Designing a minibinder for an archaeal ArsR family regulator

The starting design is a helical minibinder of 67 residues, modelled against an ArsR family transcriptional regulator from Archaea.

Starting design: SDEVEEAAEFLKESGVVNSLFALLLLILVAFRSGMSRDEIEEVLSRYFDEDDVEEILAIVDEYRERR

Target: MNRIKVINEPSELVPMLRAVDTPIKREVLKEVTLEWKTADEIEKKFGPEGREATIFFEKMKLVETRWLSTNGQYPEKSYHTYYTSFSINAQWPVYEISDVLAAAMMPEDEYAEVENKILEQIGSTGKFSGDVAEALGLSSTMLKSLVRRSVKMDYRGHKIEPIKEE

Modelled complex:
């Protein structure tokens, strides 16, 4: 089955770049492309960084999941890549690509600070993206890029909302 | 270095044909590997046209200046 991800705007490059930006992520992605793997199997082979990669891939919708029974114990998720290919039309302005690169490359300490500023802006109920961009002095592309890097928030329409833990 | 070569091979095996995505990934990996700007320029020039490399590195320089 051919499943093609079409990239609609430049900030969508950020999760794609970060999905393959470390050797462990590249190896986990290859592993779950070949066959279904559980989070425990991934962690056993690649350590906790591998498990973190599967959480990121799932949040970014790069993998599909199915539940497996484990000998009468509680079920465990397994993962497999969802898309067979990506279609990227790179006709975006240079300054937008600068924002994409900046957000993707931002060191973890610096990113955590700006991520927290965005989370403070949106509160528990969310806030319109344009209002957040204005409050923080960020371009639309920079804000979108920073949000798409986060596992703690997401867009719902034009609002940025926190992702609630169960 | 070795990680940039591995990332380039990963891109080839994955069938990535978009040069912007490939450039961005290799830049990201190269900077994280501690490569100097001159080393990055040299490596990218092996895979990409000189004008594309120069344009992308100007964007990277602008990003680093803002820090």
């Amino acid at each position: 089955m051919n499943r093609i991800k079409v990239i609609n705007e430049p900030s969508e490059l950020v999760p794609m770049l970060r999905a393959v930006d470390t050797p462990i992520k590249r190896e986990v992605l290859k592993e779950v492309t070949l066959e279904w793997k559980t989070a425990d199997e991934i962690e056993k082979k690649f350590g906790p960084e591998g498990r973190e990669a599967t959480i990121f891939f799932e949040k970014m919708k790069l993998v599909e999941t199915r539940w497996l029974s484990t000998n009468g114990q509680y079920p465990e998720k397994s993962y497999h890549t969802y898309y067979t290919s990506f279609s990227i039309n790179a006709q975006w302005p240079v300054y937008e690509i600068s924002d994409v690169l900046a957000a993707a490359m931002m060191p973890e300490d610096e990113y955590a600070e700006v991520e927290n500023k965005i989370l403070e802006q949106i509160g528990s109920t969310g806030k319109f993206s344009g209002d957040v961009a204005e409050a923080l002095g960020l371009s639309s592309t920079m804000l979108k890029s920073l949000v798409r890097r986060s596992v703690k928030m997401d867009y719902r329409g034009h609002k940025i909302e926190p992702i609630k833990e169960e | 270095s070795d990680e940039v070569e591995e990332a380039a091979e990963f891109l080839k095996e994955s069938g990535v044909v978009n040069s912007l995505f490939a450039l961005l990934l290799l830049i990201l990996v190269a900077f994280r590997s501690g490569m100097s700007r001159d080393e990055i320029e040299e490596v990218l020039s092996r895979y990409f046209d000189e004008d594309d490399v120069e344009e992308i590195l100007a964007i990277v320089d602008e990003y680093r200046e803002r820090r």

Binder helix 2 lays L20, F21, L24, L25, L28 and F31 across a largely hydrophobic target surface that includes L17, V20, I97, L101 and M105, and its R32 forms a salt bridge with target D21. Helix 1 lies by target R26 and K30, while helix 4 follows the target helix from V94 to A102.

Every structure and effect here is predicted, and none is measured. Each round mutates the incumbent, the best design so far, and is compared with it.

What does V60→I/R66→V, both in helix 4, do in round 1?

Prediction: The effect is neutral, and the starting design stays. V60 touches target L101, but the longer I60 has no lasting contact, and neither R66 nor V66 engages the target. In this pose, the V60 contact seems dispensable.

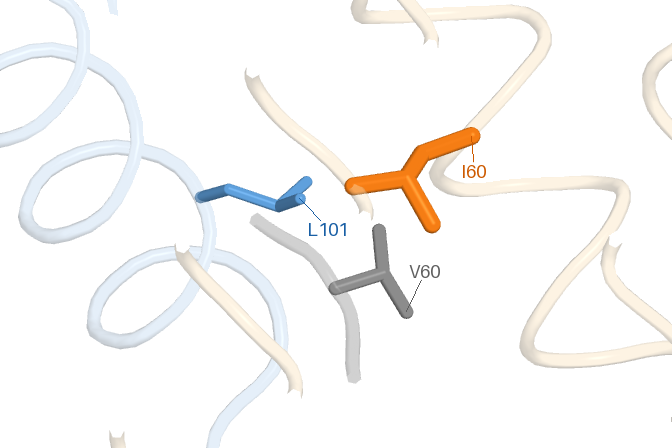
V60→I beside target L101, with the old side chain gray, the new one orange and target residues blue. In every panel, a dashed line is a polar contact in that particular model; the text goes by what most predictions agree on, which may be fewer bonds.

How does helix 2 take L24→K/V29→T/R32→K?

Prediction: The effect is strongly negative, and no reliable pose emerges. L24 nestles among target L17, I97 and L101, where a lysine charge would probably be costly to bury. Lysine may also imitate R32 poorly at target D21, while V29 only grazes the target. The blame cannot be divided.

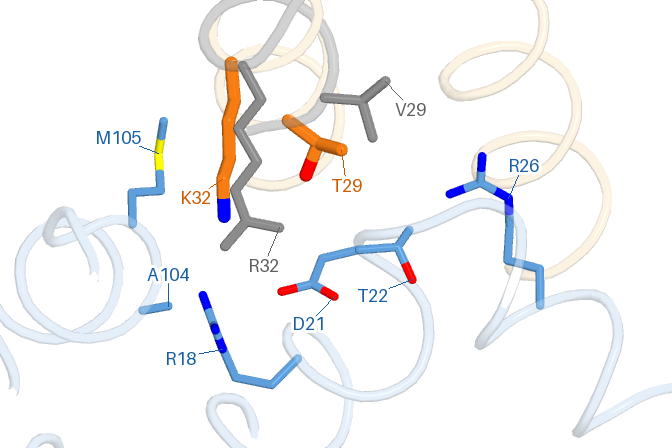
R32→K and V29→T with target R18, D21, T22 and R26.

What comes of L20→V/L24→W/L25→W in the same helix?

Prediction: A large negative effect follows, with no dependable placement of the binder. The three leucines cover target I97, L17, L101 and V20. Valine shortens one, and two tryptophans plausibly overfill the space beside it.

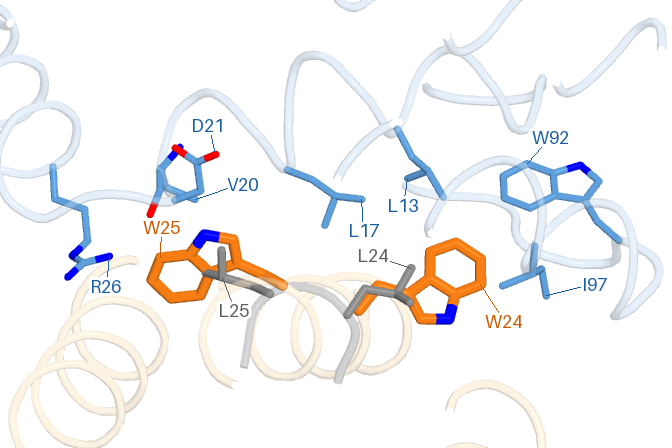
L24→W and L25→W with target L17, V20, D21 and I97.

What happens with E62→D alone, in helix 4?

Prediction: The effect is positive, and this becomes the incumbent. E62 has no persistent contact, whereas D62 rests against target S98 and hydrogen-bonds to it. The charge is unchanged, so the shorter reach probably places the carboxylate better. Nearby packing shifts too, with binder I59 reaching target I97 and Y63 reaching target L101.

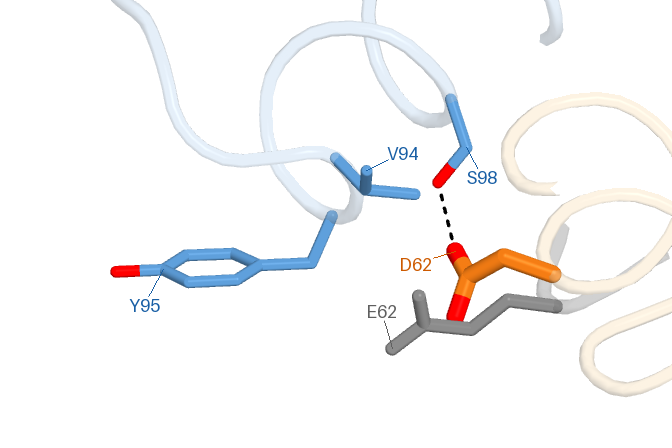
E62→D with target V94, Y95 and S98, the old binder overlaid on the new pose.

How does F10→W/I27→V/Y63→F, across helices 1, 2 and 4, fare?

Prediction: The effect is positive, and all three carry forward. W10 keeps target V20 and R26 but leaves K30, V27 still meets target L101, and F63 retains target L101, A102 and M105. Dropping the tyrosine hydroxyl may suit that nonpolar patch, but no mutation is isolated. The gain comes even though binder E3 and E6 lose their salt bridges to target R26.

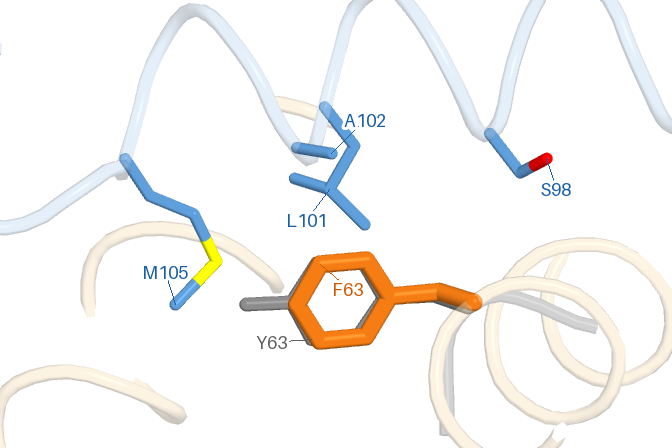
Y63→F with target S98, L101, A102 and M105.

What about L25→F/R32→E in helix 2, joined by F63→V?

Prediction: The effect is heavily negative. E32 gains a salt bridge to target R18, but puts a like charge beside target D21, which R32 held by a salt bridge and a backbone hydrogen bond. That trade may be a poor one. F25 also loses target D21, while the smaller V63 keeps the same partners.

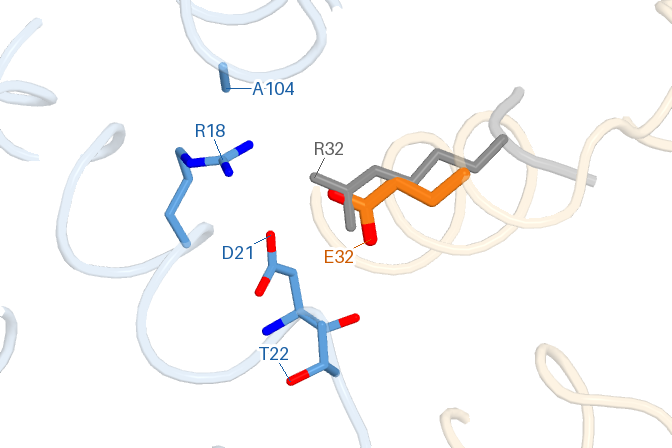
R32→E with target R18, D21, T22 and A104.

Where does L25→N/R32→Y leave the design?

Prediction: The effect is again strongly negative, and the pose is too uncertain to read. Asparagine offers a polar group where leucine covered target V20, and tyrosine cannot form a salt bridge with target D21. Either could matter.

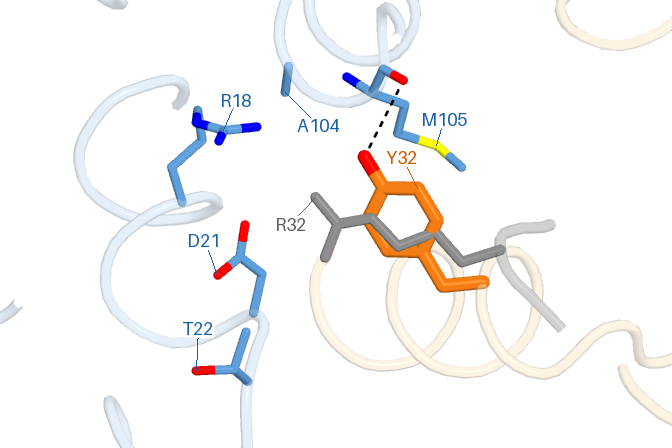
R32→Y with target R18, D21, T22 and A104.

What does L25→Y do by itself?

Prediction: Its effect is large and negative. Y25 stays on target V20 and adds hydrogen bonds to that residue's backbone and to target R26. However, binder L20, F21 and L24 lose target I97, V20 and L17 respectively. The ring appears to disturb neighbouring packing that is worth more than the new bonds.

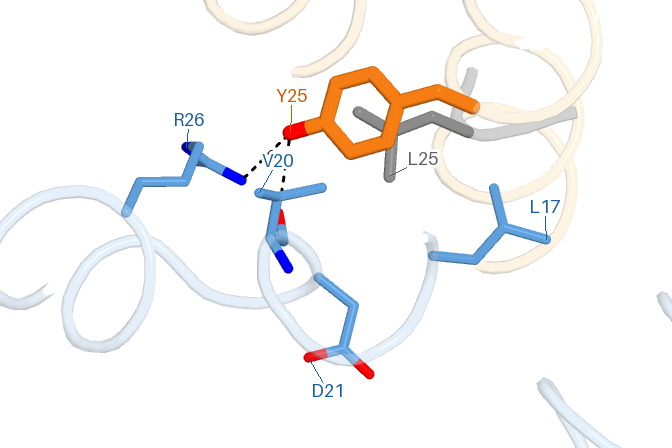
L25→Y with target L17, V20, D21 and R26.

How does L20→F/I59→V, in helices 2 and 4, turn out?

Prediction: The effect is positive, and both mutations join the incumbent. F20 keeps the leucine's contacts with target A90, W92 and I97 and extends to target L13, suggesting a better-filled hydrophobic pocket. V59 retains target V94, I97 and S98, and binder E13 gains a salt bridge to target K30. The two mutations share the credit.

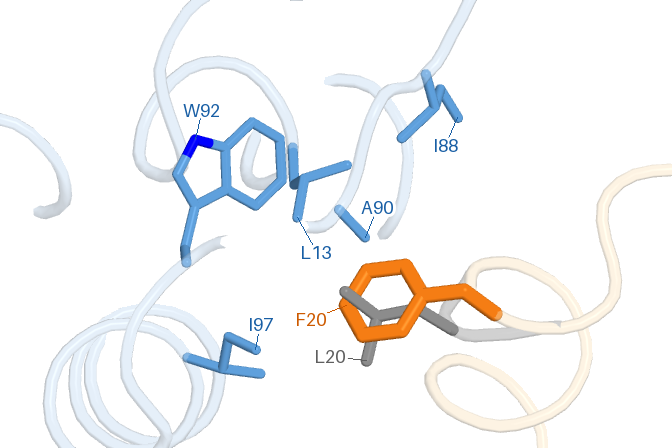
L20→F with target L13, I88, A90, W92 and I97.

What is the effect of L25→Y on this new incumbent?

Prediction: It is negative. Y25 makes the same two hydrogen bonds but lacks the leucine's contact with target L17. Binder F21 again leaves target V20, and the E13 bridge to target K30 breaks, so crowding remains a plausible cause.

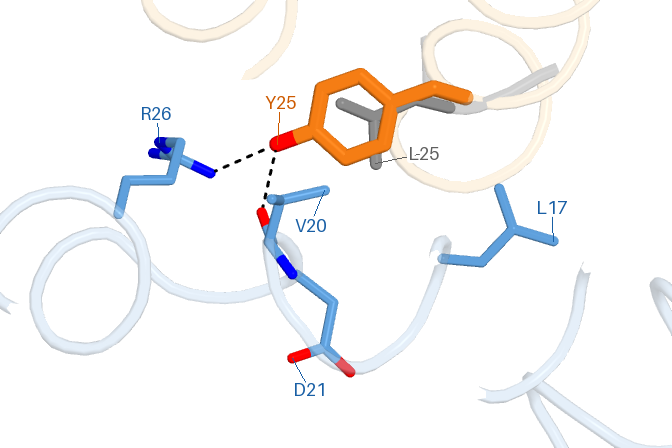
L25→Y against target L17, V20, D21 and R26.

And the helix 2 pair L25→Y/L28→M?

Prediction: This too has a negative effect. Flexible M28 adds target L17 and D21 to the leucine's L101 and M105, and Y25 now touches target L17. Binder F21 and E13 still suffer the same losses, so the wider reach does not appear to offset the tyrosine.

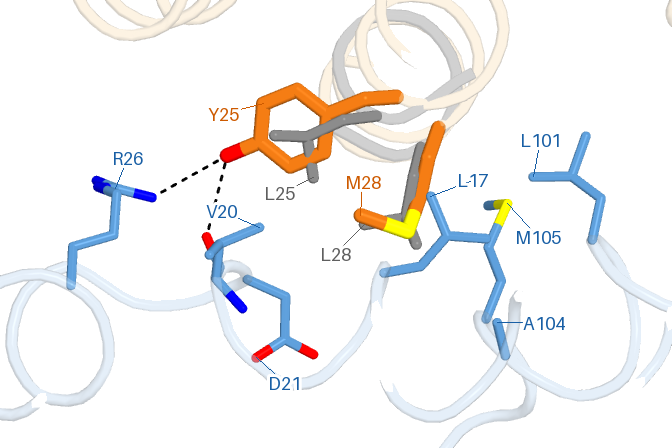
L28→M and L25→Y with target L17, V20, D21, L101 and M105.

What follows from A7→V/V27→I/D62→P, in helices 1, 2 and 4?

Prediction: The effect is sharply negative. Binder positions 7 and 27 have little target contact before or after. P62 gives up the aspartate's hydrogen bond to target S98 and its contact with V94, and proline can distort a helix, making it the likeliest cause.

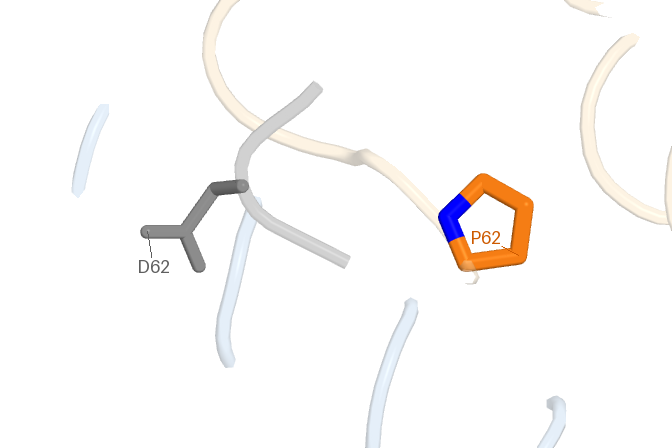
D62→P, with the old binder overlaid on the new pose and no target residue near enough to draw.

How does helix 2 respond to L25→Y/L28→M/F31→V?

Prediction: The result is a negative effect. Y25 keeps its hydrogen bonds, M28 reaches target L17, and binder F21 again loses target V20. The smaller V31 holds target M105 but not L101. The outcome resembles that without F31→V, so the ring's own worth is unclear.

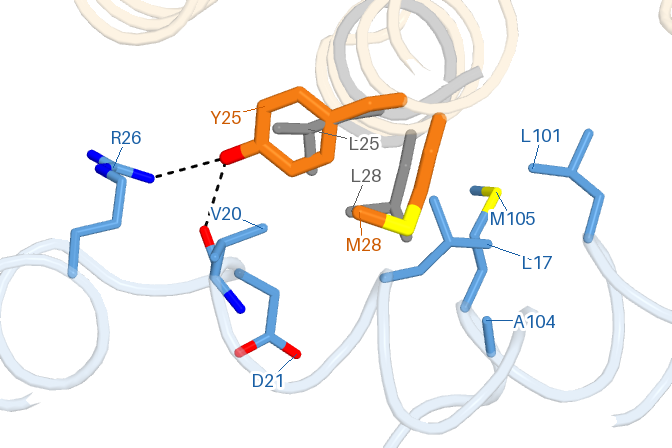
L28→M and L25→Y among target L17, V20, R26, L101 and M105.

What does V17→Q/L28→M/R64→L do?

Prediction: The effect is about neutral, and the incumbent stays. Binder positions 17, in a loop, and 64, in helix 4, make no regular target contact either way. M28 gains target L17, D21 and A104, while binder E13, R32 and R67 each lose a polar interaction. Methionine seems tolerated without clear benefit.

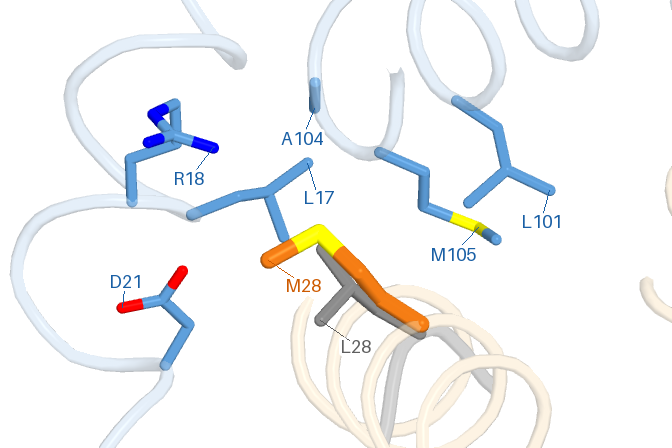
L28→M with target L17, D21, L101, A104 and M105.

What happens with F21→M/L24→A, in the middle of the interface?

Prediction: A strongly negative effect results. M21 keeps target M16 and I88 but loses L17 and V20. A24 merely brushes target L17 and L101 and no longer reaches I97. Together they probably leave the hydrophobic core underfilled.

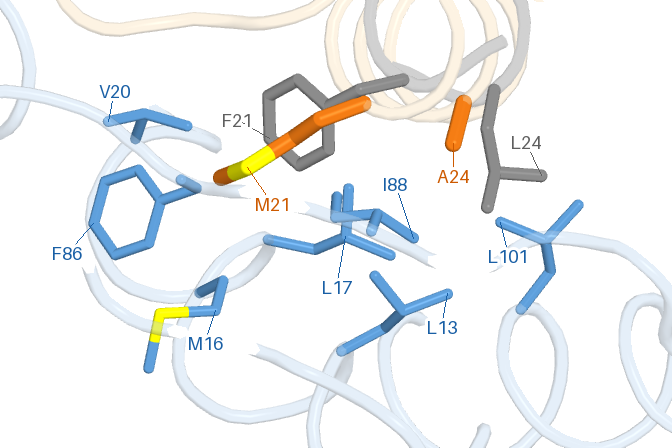
F21→M and L24→A with target M16, L17, V20, I88 and L101.

How does F20→W/F31→S/R66→Y, in helices 2 and 4, compare?

Prediction: The effect is negative and large. W20 loses target L13 and W92 despite its size, and polar S31 loses target L101. In this incumbent R66 bonds to target S98, D99 and the Y95 backbone, none of which Y66 does. All three could contribute.

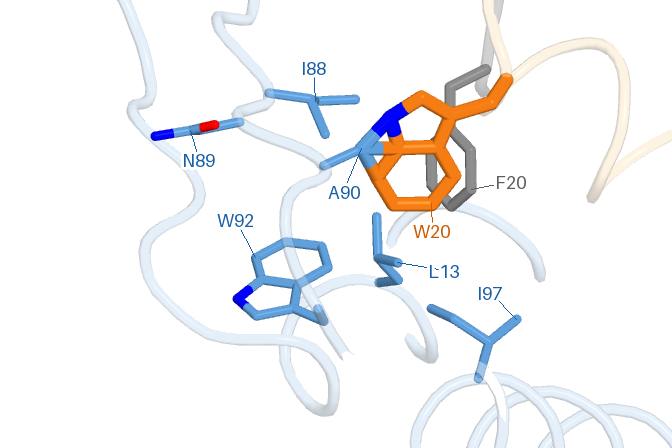
F20→W with target L13, A90, W92 and I97.

What comes of W10→E/V59→M/R66→M, in helices 1 and 4?

Prediction: The effect is strongly negative, leaving no trustworthy pose. Glutamate removes the ring lying on target V20 and R26, M59 may fit poorly against target V94 and I97, and M66 lacks the charge to pair with target D99. Their separate costs are unknown.

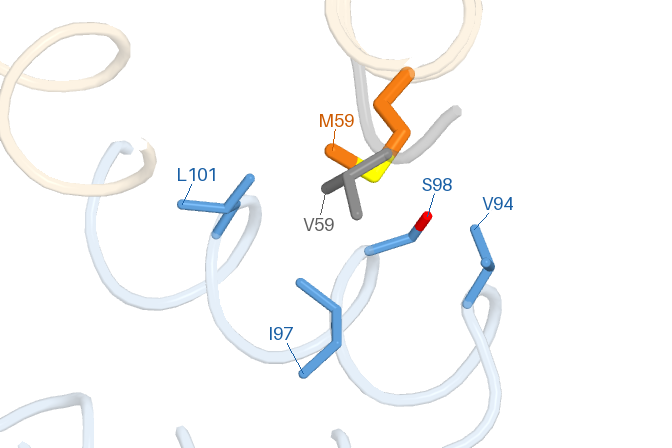
V59→M with target V94, I97, S98 and L101.

What does L25→Y/R66→L bring?

Prediction: It brings a large negative effect. Y25 makes its familiar hydrogen bonds, while L66 abandons the arginine's bonds to target Y95, S98 and D99. L25→Y alone costs less on this incumbent, which suggests that R66 matters here, unlike in the starting pose.

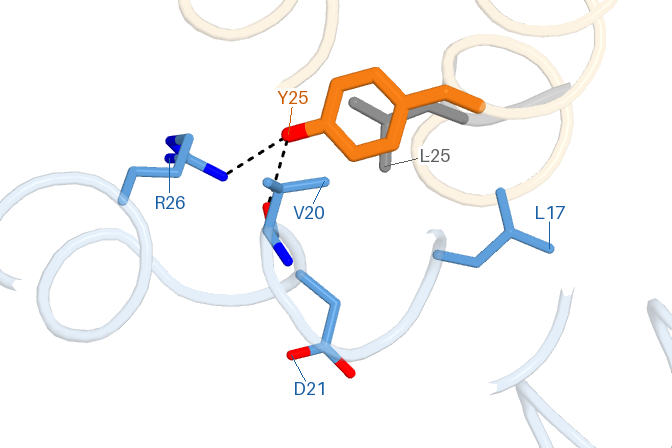
L25→Y beside target L17, V20, D21 and R26.

The best design overall comes from round 9 and carries F10→W/L20→F/I27→V/I59→V/E62→D/Y63→F. Their combined predicted effect is strongly positive, and the interface is modelled with confidence.

Final design: SDEVEEAAEWLKESGVVNSFFALLLLVLVAFRSGMSRDEIEEVLSRYFDEDDVEEILAVVDDFRERR

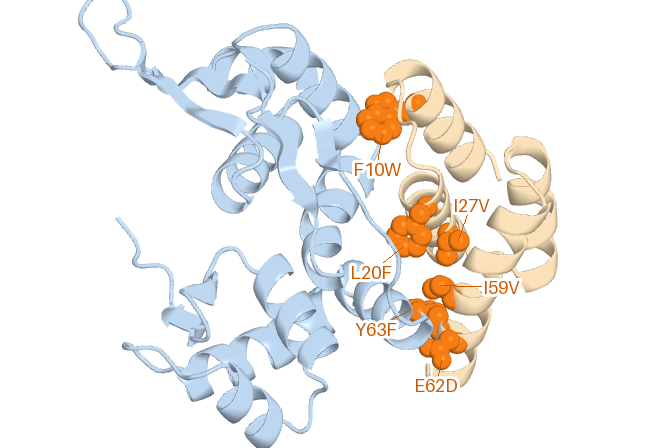
The final complex, with the target pale blue, the binder pale orange and side chains that differ from the start as orange spheres.

For this target, the predictions favor a closely fitted hydrophobic face on binder helix 2: F20 between target L13, W92 and I97, F21 over target M16 and L17, and leucines at 24 and 25. Leucine or methionine suits binder position 28. Binder W10, V59 and F63 extend the nonpolar surface, though each arrives with other mutations.

At the rim, they favor a short acid at binder position 62 for target S98, and arginines at 32 and 66 for target D21 and D99. They disfavor tyrosine at binder position 25 despite its hydrogen bonds. Less certainly, since these come in combinations, they also argue against tryptophan at 20, charged, tiny or very bulky residues at 24, and proline at 62.